# A Nanobody Against a Knr4/Smi1-like Domain

The target is a Knr4/Smi1-like domain-containing protein, of which the sequence shown may be a single domain.

Target sequence: MELTNDLYQLLKETNGIEGEYGDFIWSASKIKTENMNMRNIADFKDLYMPFDCLLFFADGGDGDLFGYSILNGIVQRDDIYVWNHENDSRTWVAPSLEIFMEWWKSGKITI

Starting nanobody: QVQLQESGGGLVQAGGSLRLSCAASGNTYAIYSAGWYRQAPGKEREFVAAIYGGDYTYYADSVKGRFTISRDNAKNTVYLQMNSLKPEDTAVYYCASGFRKYWGQGTQVTVSS

Predicted starting complex, target first:
């Protein structure tokens, strides 16, 4: 599973971004680990629809995760979605990584 | 399609200051992921500073505390304030945006001892 060019370039310089209460944008190794965990935890398969459609890379701080959509096994769009852990919704939040970071910090994105 | 134009370079004595500007045209979010890089003769281009959406800023260790990157979204412009300049800072400085997708032509900074 490959990172987008934008995310790869960000992580090449920063190795992830700290939020107010811990990791916001994950390191490359954490992205790999957390996406494997989300797909392989048996109890999640009874609670949620499959996660094959999302590549998670960031944490909302409340259990909700941000990700790119996956179509045909690859990320094909720059749009960013939030997964709501309480109701399993998958909702558009930003058109690109750079705008996502701006809107998250400014409070335009609410979860 | 983004075009970047650097300005503000020149000759300055060690200990002095310069402010570089990078004006972007082509779209309104061109500078949401912007940075400065530099290349001295005979050396590889190296990272200097970056600014991302939400004003997250990152600096190379060699410039931390002396250089400040900033952004003015209304003017679609990124700045690099360079203080306490050293001869080692002599280089061509390049602006990049769109996570290094777009690059300017460069501006020369020369720091004399």

The site spans two helical stretches of the target, Asn5 to Thr14 and Leu97 to Lys105, and strand residues including Ile17. It mixes acidic side chains (Asp6, Glu13, Glu98, Glu102) with nonpolar ones (Leu10, Leu97, Met101). Numbering runs sequentially along each chain, not by an antibody scheme, and every mutation is in the nanobody. All structures and binding effects described here are computed, and none is an experimental measurement.

Trial 1. Glycine 53 changes to methionine and tyrosine 58 to leucine, both in CDR2. Gly53 only grazes the target's Glu98, Met101 and Glu102, while Tyr58 rests against its Thr14 and Ile17. The pair is predicted to be severely damaging, and the starting design remains the current lead. No reliable binding pose emerges. Crowding by methionine or loss of the aromatic ring could be responsible, but the two cannot be separated.

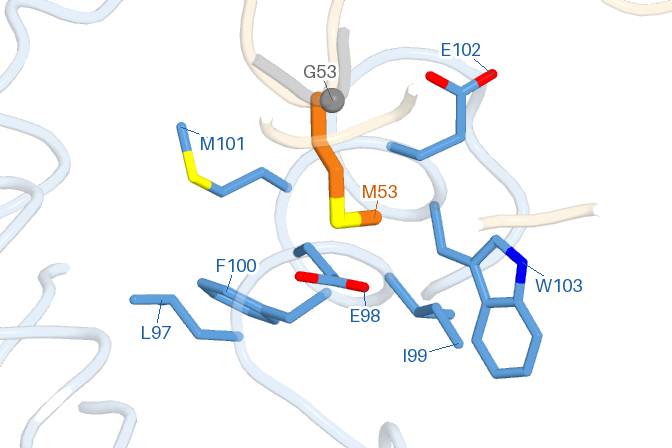
Glycine 53 to methionine, overlaid on the earlier pose beside target Leu97 to Trp103, with the old side chain gray, the new one orange and target residues blue. Throughout, dashed lines are the polar contacts of just the one model drawn; the discussion ignores those that don't recur across predictions.

Trial 2. Threonine 57, a CDR2 residue with no lasting target contact, changes to isoleucine. The mutation is predicted to be tolerated, without gain, and is not kept. Isoleucine also makes no steady contact, which probably explains the indifference.

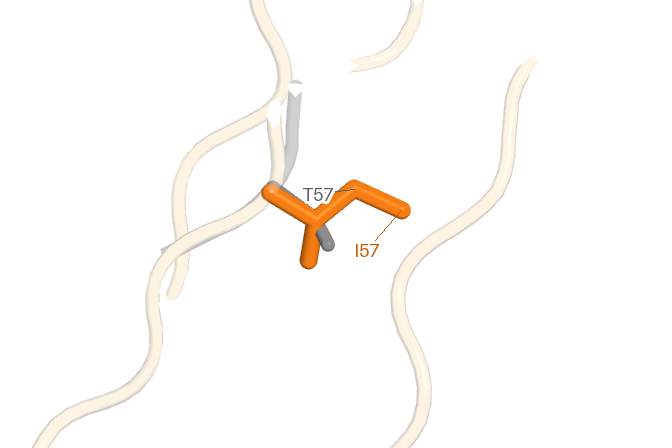
Threonine 57 to isoleucine, with no target residue near enough to draw.

Trial 3. Glycine 54 in CDR2 becomes phenylalanine, and phenylalanine 99 in CDR3 becomes isoleucine. Gly54 makes backbone hydrogen bonds with the target's Glu102 and Lys105, and Phe99 lies against its Asp6, Gln9, Leu10, Leu97 and Glu98. The calculation strongly disfavors the pair, which is dropped. The model finds no convincing placement for the nanobody. One mutation adds bulk at a close approach and the other removes packing surface, so this trial alone cannot assign the cause.

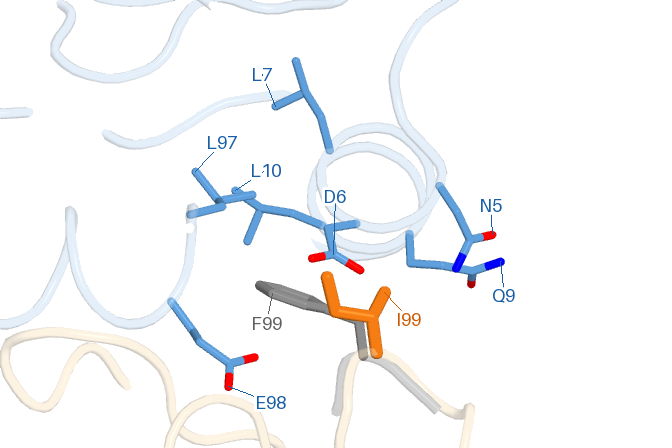
Phenylalanine 99 to isoleucine, overlaid on the earlier pose near target Asp6, Gln9, Leu10, Leu97 and Glu98.

Trial 4. Tyrosine 32 in CDR1, which leans on the target's Glu98, changes to arginine. This is expected to enhance affinity, and the variant becomes the current lead. Arg32 touches the target's Glu98 and Ile99 and forms a salt bridge with its Glu102. The nanobody's Ser33 engages Glu98 more fully and its Tyr56 reaches Lys105, although its Gly54 and Arg71 let go of Glu102 and its Tyr29 leaves Ile99. A flexible chain may fit here better than a ring, and the contribution of the charge is uncertain.

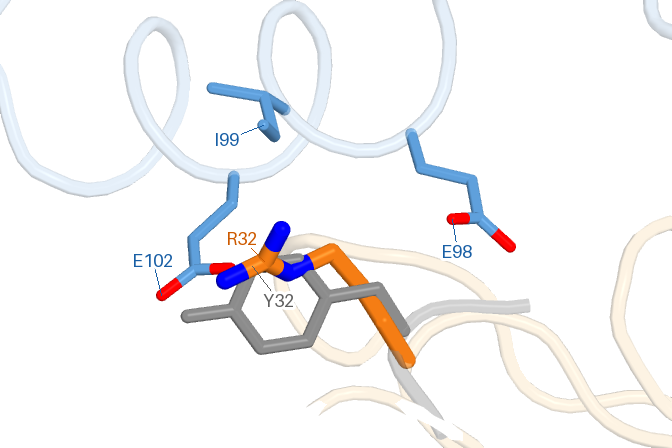
Tyrosine 32 to arginine, with target Glu98, Ile99 and Glu102.

Trial 5. Tyrosine 58 changes to tryptophan. In the current lead, the tyrosine covers the target's Thr14 and Ile17 and hydrogen bonds to the backbone of its Gly16. Binding is predicted to weaken greatly, so tyrosine stays. Tryptophan keeps both packing partners but loses the hydrogen bond, suggesting that the hydroxyl or the smaller ring matters.

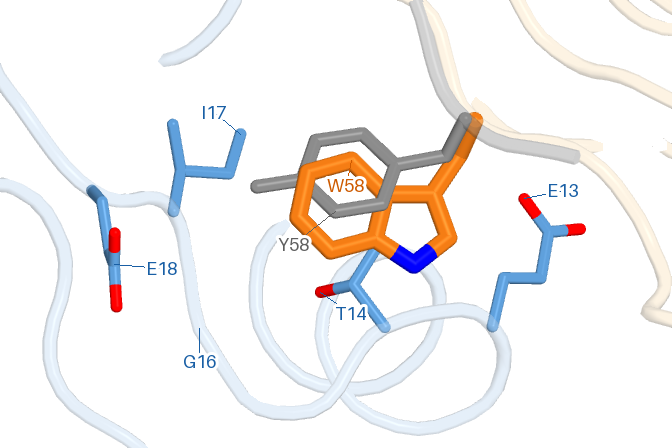
Tyrosine 58 to tryptophan, with target Thr14, Gly16, Ile17 and Glu18.

Trial 6. Serine 33 in CDR1 becomes asparagine. The serine sits against the target's Glu98 and hydrogen bonds to it through both backbone and side chain. The mutation is computed to be unfavorable and is set aside. Asparagine scarcely reaches Glu98, probably because its longer amide cannot reproduce the close geometry of the hydroxyl.

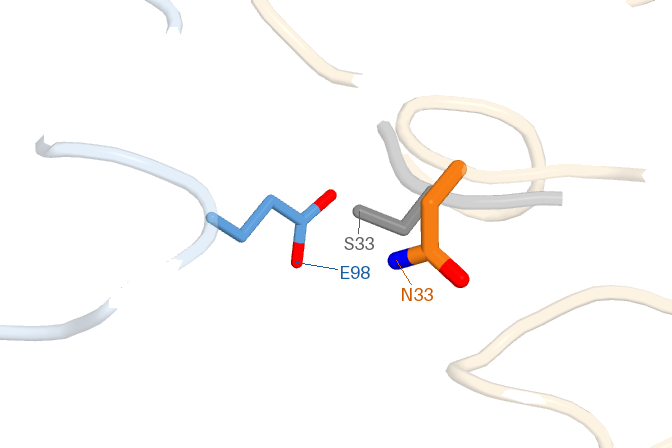
Serine 33 to asparagine, with target Glu98.

Trial 7. Arginine 32, which contacts the target's Glu98 and Ile99 and pairs with its Glu102, changes to histidine. This is expected to reduce affinity, and arginine is retained. Histidine touches only Glu98, while the nanobody's Tyr29, Gly54 and Arg71 recover their original contacts. The interface thus resembles the one with tyrosine, again suggesting that a ring is a poorer fit.

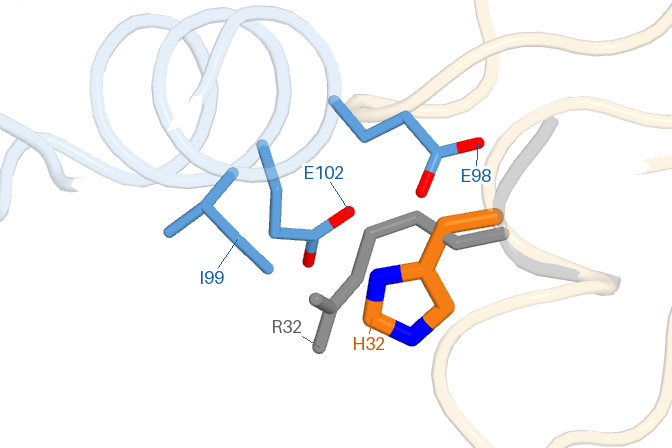
Arginine 32 to histidine, with target Glu98, Ile99 and Glu102.

Trial 8. Arginine 32, with the same three target partners, changes to isoleucine. The mutation is predicted to be advantageous and gives the new current lead. Isoleucine contacts only the target's Glu98. The nanobody's Gly54 and Arg71 regain Glu102, and its Tyr56 leaves Lys105. A positive charge at position 32 is evidently dispensable. Histidine restores the same bonds to Glu102, so they do not explain the gain; an aliphatic side chain may simply sit better along the methylene groups of Glu98.

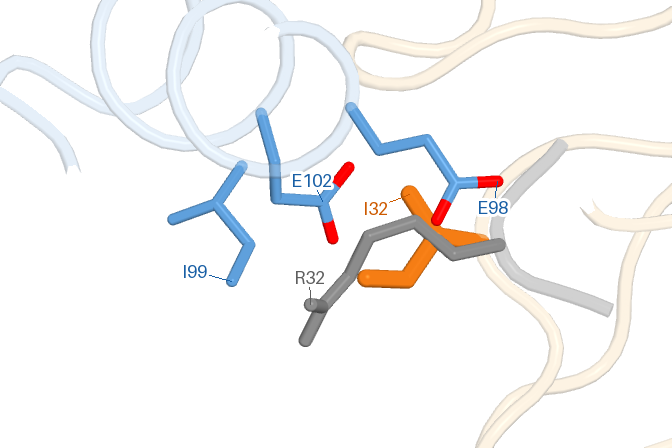
Arginine 32 to isoleucine, with target Glu98, Ile99 and Glu102.

Trial 9. Isoleucine 31 in CDR1 changes to threonine, and lysine 101 in CDR3 to arginine. Neither original residue has a persistent target contact. The pair is disfavored by the calculation and is not adopted. Arg101 forms a salt bridge with the target's Asp6, while Thr31 remains unengaged, so the contacts do not account for the loss.

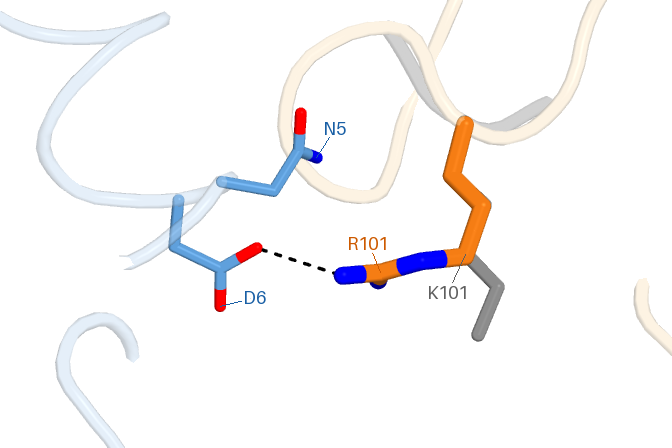
Lysine 101 to arginine, with target Asn5 and Asp6.

Trial 10. Lysine 101, which has no steady target partner, changes to arginine on its own. The effect is computed to be about neutral, leaving the current lead unchanged. The salt bridge to the target's Asp6 forms again, but an exposed ion pair may barely repay the cost of shedding water. The comparison points to threonine 31 as the liability in trial 9, perhaps through an effect on the shape of CDR1.

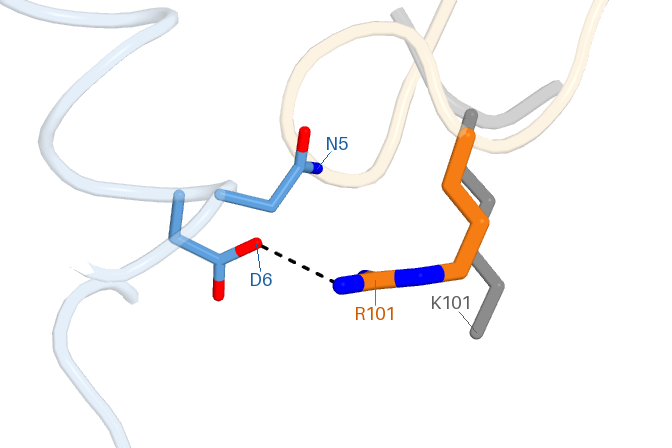
Lysine 101 to arginine as a single mutation, with target Asn5 and Asp6.

Trial 11. Glycine 54, whose backbone bonds to the target's Glu102 and Lys105, changes to phenylalanine alone. This is predicted to be highly damaging, and glycine stays. No dependable pose is found, probably because the loop approaches the helix too closely to admit a ring. This mutation could by itself account for trial 3.

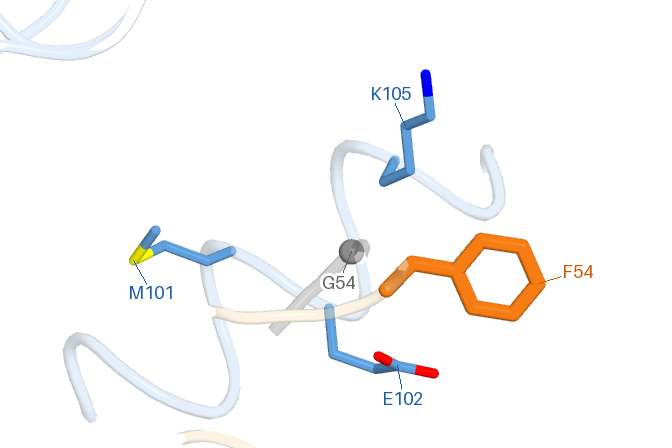
Glycine 54 to phenylalanine, with target Met101, Glu102 and Lys105.

Trial 12. Phenylalanine 99, lying against the target's Asp6, Gln9, Leu10, Leu97 and Glu98, becomes leucine. The change is predicted to be tolerated but offers no advantage, so it is not carried forward. Leucine retains only Asp6 and Glu98, which suggests that the ring's wider reach adds little.

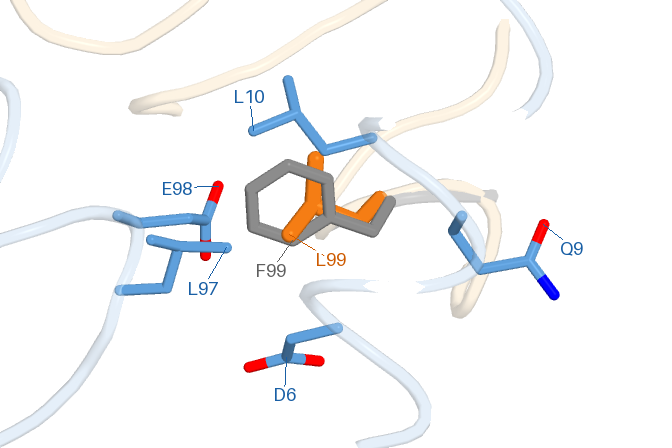
Phenylalanine 99 to leucine, with target Asp6, Gln9, Leu10, Leu97 and Glu98.

Trial 13. Threonine 57 changes to isoleucine together with lysine 101 to arginine. Neither original residue holds a steady target contact. The combination is predicted to strengthen binding and becomes the current lead. Arg101 pairs with the target's Asp6, and Ile57 remains out of contact. The nanobody's Tyr58 gains a hydrogen bond to the backbone of the target's Glu18, while its Phe99 loses Gln9. Isoleucine may help position neighboring Tyr58, but each mutation was about neutral alone on an earlier lead, so neither can take sole credit.

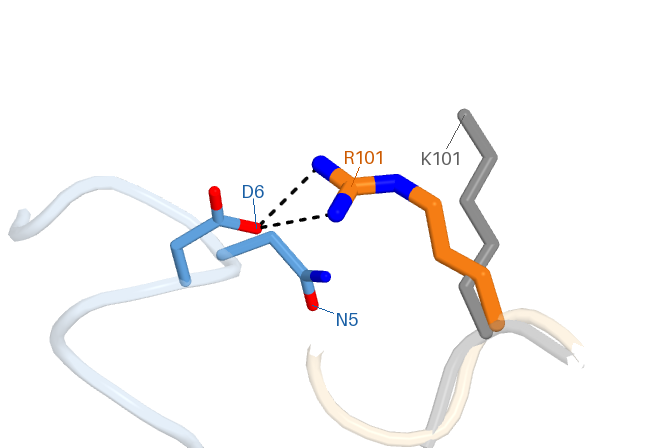
Lysine 101 to arginine in the double mutant, with target Asn5 and Asp6.

Trial 14. Isoleucine 32, which rests on the target's Glu98, changes to histidine. Affinity is expected to fall sharply, and isoleucine is kept. Histidine lies against the target's Glu102 instead, and the nanobody's Tyr58 loses its bond to Glu18. Added packing by the nanobody's Tyr29, Phe99 and Arg100 does not compensate. The result supports the inference that a ring suits this position poorly.

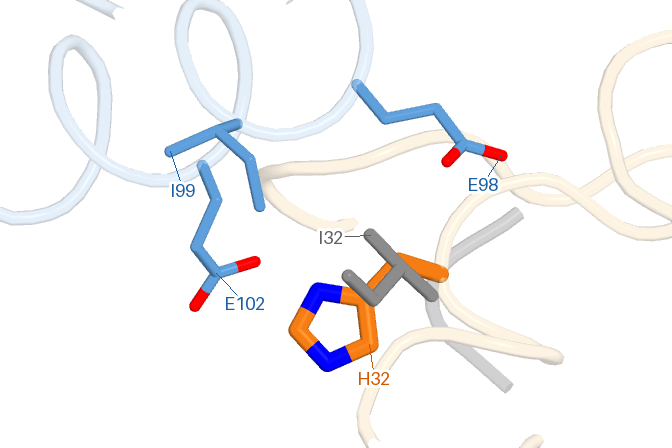
Isoleucine 32 to histidine, with target Glu98, Ile99 and Glu102.

Trial 15. Glycine 54, still bonded through its backbone to the target's Glu102 and Lys105, becomes leucine. The calculation strongly disfavors the mutation, and it is discarded. As with phenylalanine, no credible pose results. The likely problem is bulk of either kind, or a backbone conformation that glycine alone adopts easily.

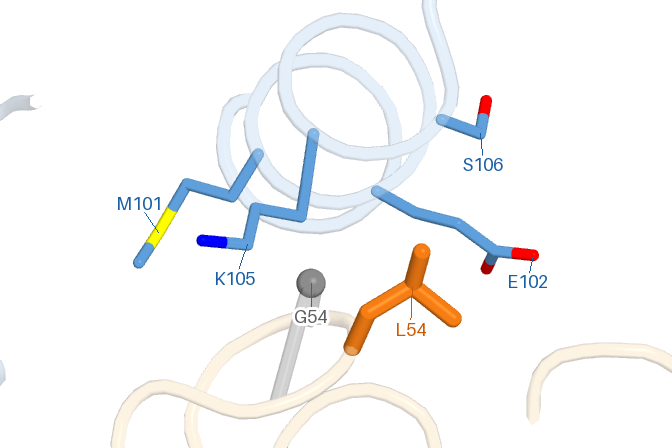
Glycine 54 to leucine, with target Met101, Glu102, Lys105 and Ser106.

Trial 16. Tyrosine 52 in CDR2 changes to leucine. The tyrosine nestles against the target's Leu10, Thr14 and Met101 and hydrogen bonds to its Glu13. The mutation is computed to be very unfavorable, and the current lead stands. Leucine keeps Leu10 and Met101 but loses Thr14 and Glu13, and the nanobody's Tyr58 releases Glu18, though a few contacts appear elsewhere. The position appears to need both a broad nonpolar face and a polar tip.

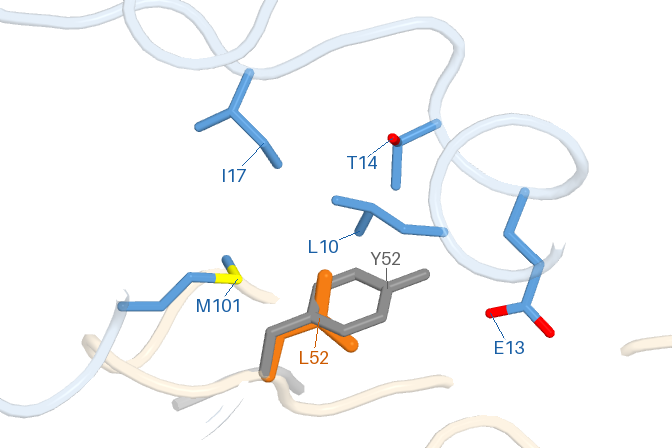
Tyrosine 52 to leucine, with target Leu10, Glu13, Thr14, Ile17 and Met101.

The best design is that of trial 13, carrying tyrosine 32 to isoleucine, threonine 57 to isoleucine and lysine 101 to arginine. It is predicted to bind far better than the starting nanobody, and its interface is modelled with confidence.

Final nanobody: QVQLQESGGGLVQAGGSLRLSCAASGNTYAIISAGWYRQAPGKEREFVAAIYGGDYIYYADSVKGRFTISRDNAKNTVYLQMNSLKPEDTAVYYCASGFRRYWGQGTQVTVSS

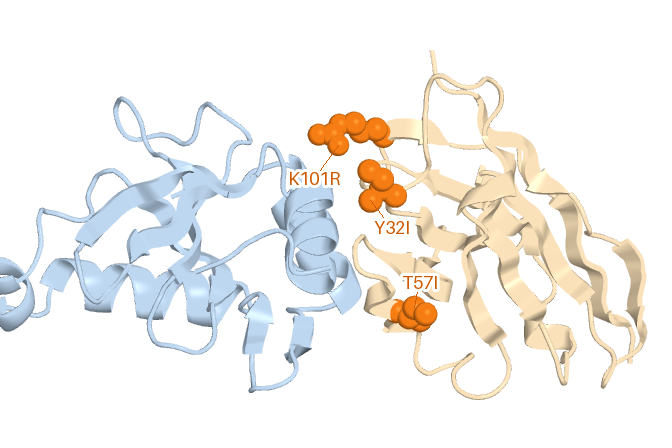
The final complex, with the target pale blue, the nanobody pale orange and the side chains that differ from the start as orange spheres.

The predictions favor a binder whose CDR2 combines aromatic packing with a close backbone approach: Tyr52 over the target's Leu10, Thr14 and Met101, Tyr58 along its Ile17 and Glu18, and glycine at 54 beside its Glu102 and Lys105. Against the target's Glu98, they favor aliphatic isoleucine at 32 and a small hydroxyl at 33. The nanobody's Tyr37, Phe47 and Arg100 surround the target's Glu13, and its Tyr56 covers Ile17, Phe24 and Met101, although these positions are untested. Position 99 accepts phenylalanine or leucine, and Arg101, facing the target's Asp6, shows a predicted benefit only alongside Ile57. The calculations argue against bulk at 54, leucine at 52, tryptophan at 58, asparagine at 33, rings at 32 (especially histidine) and probably threonine at 31. Although the site is acidic, they suggest that fit matters more than an added salt bridge.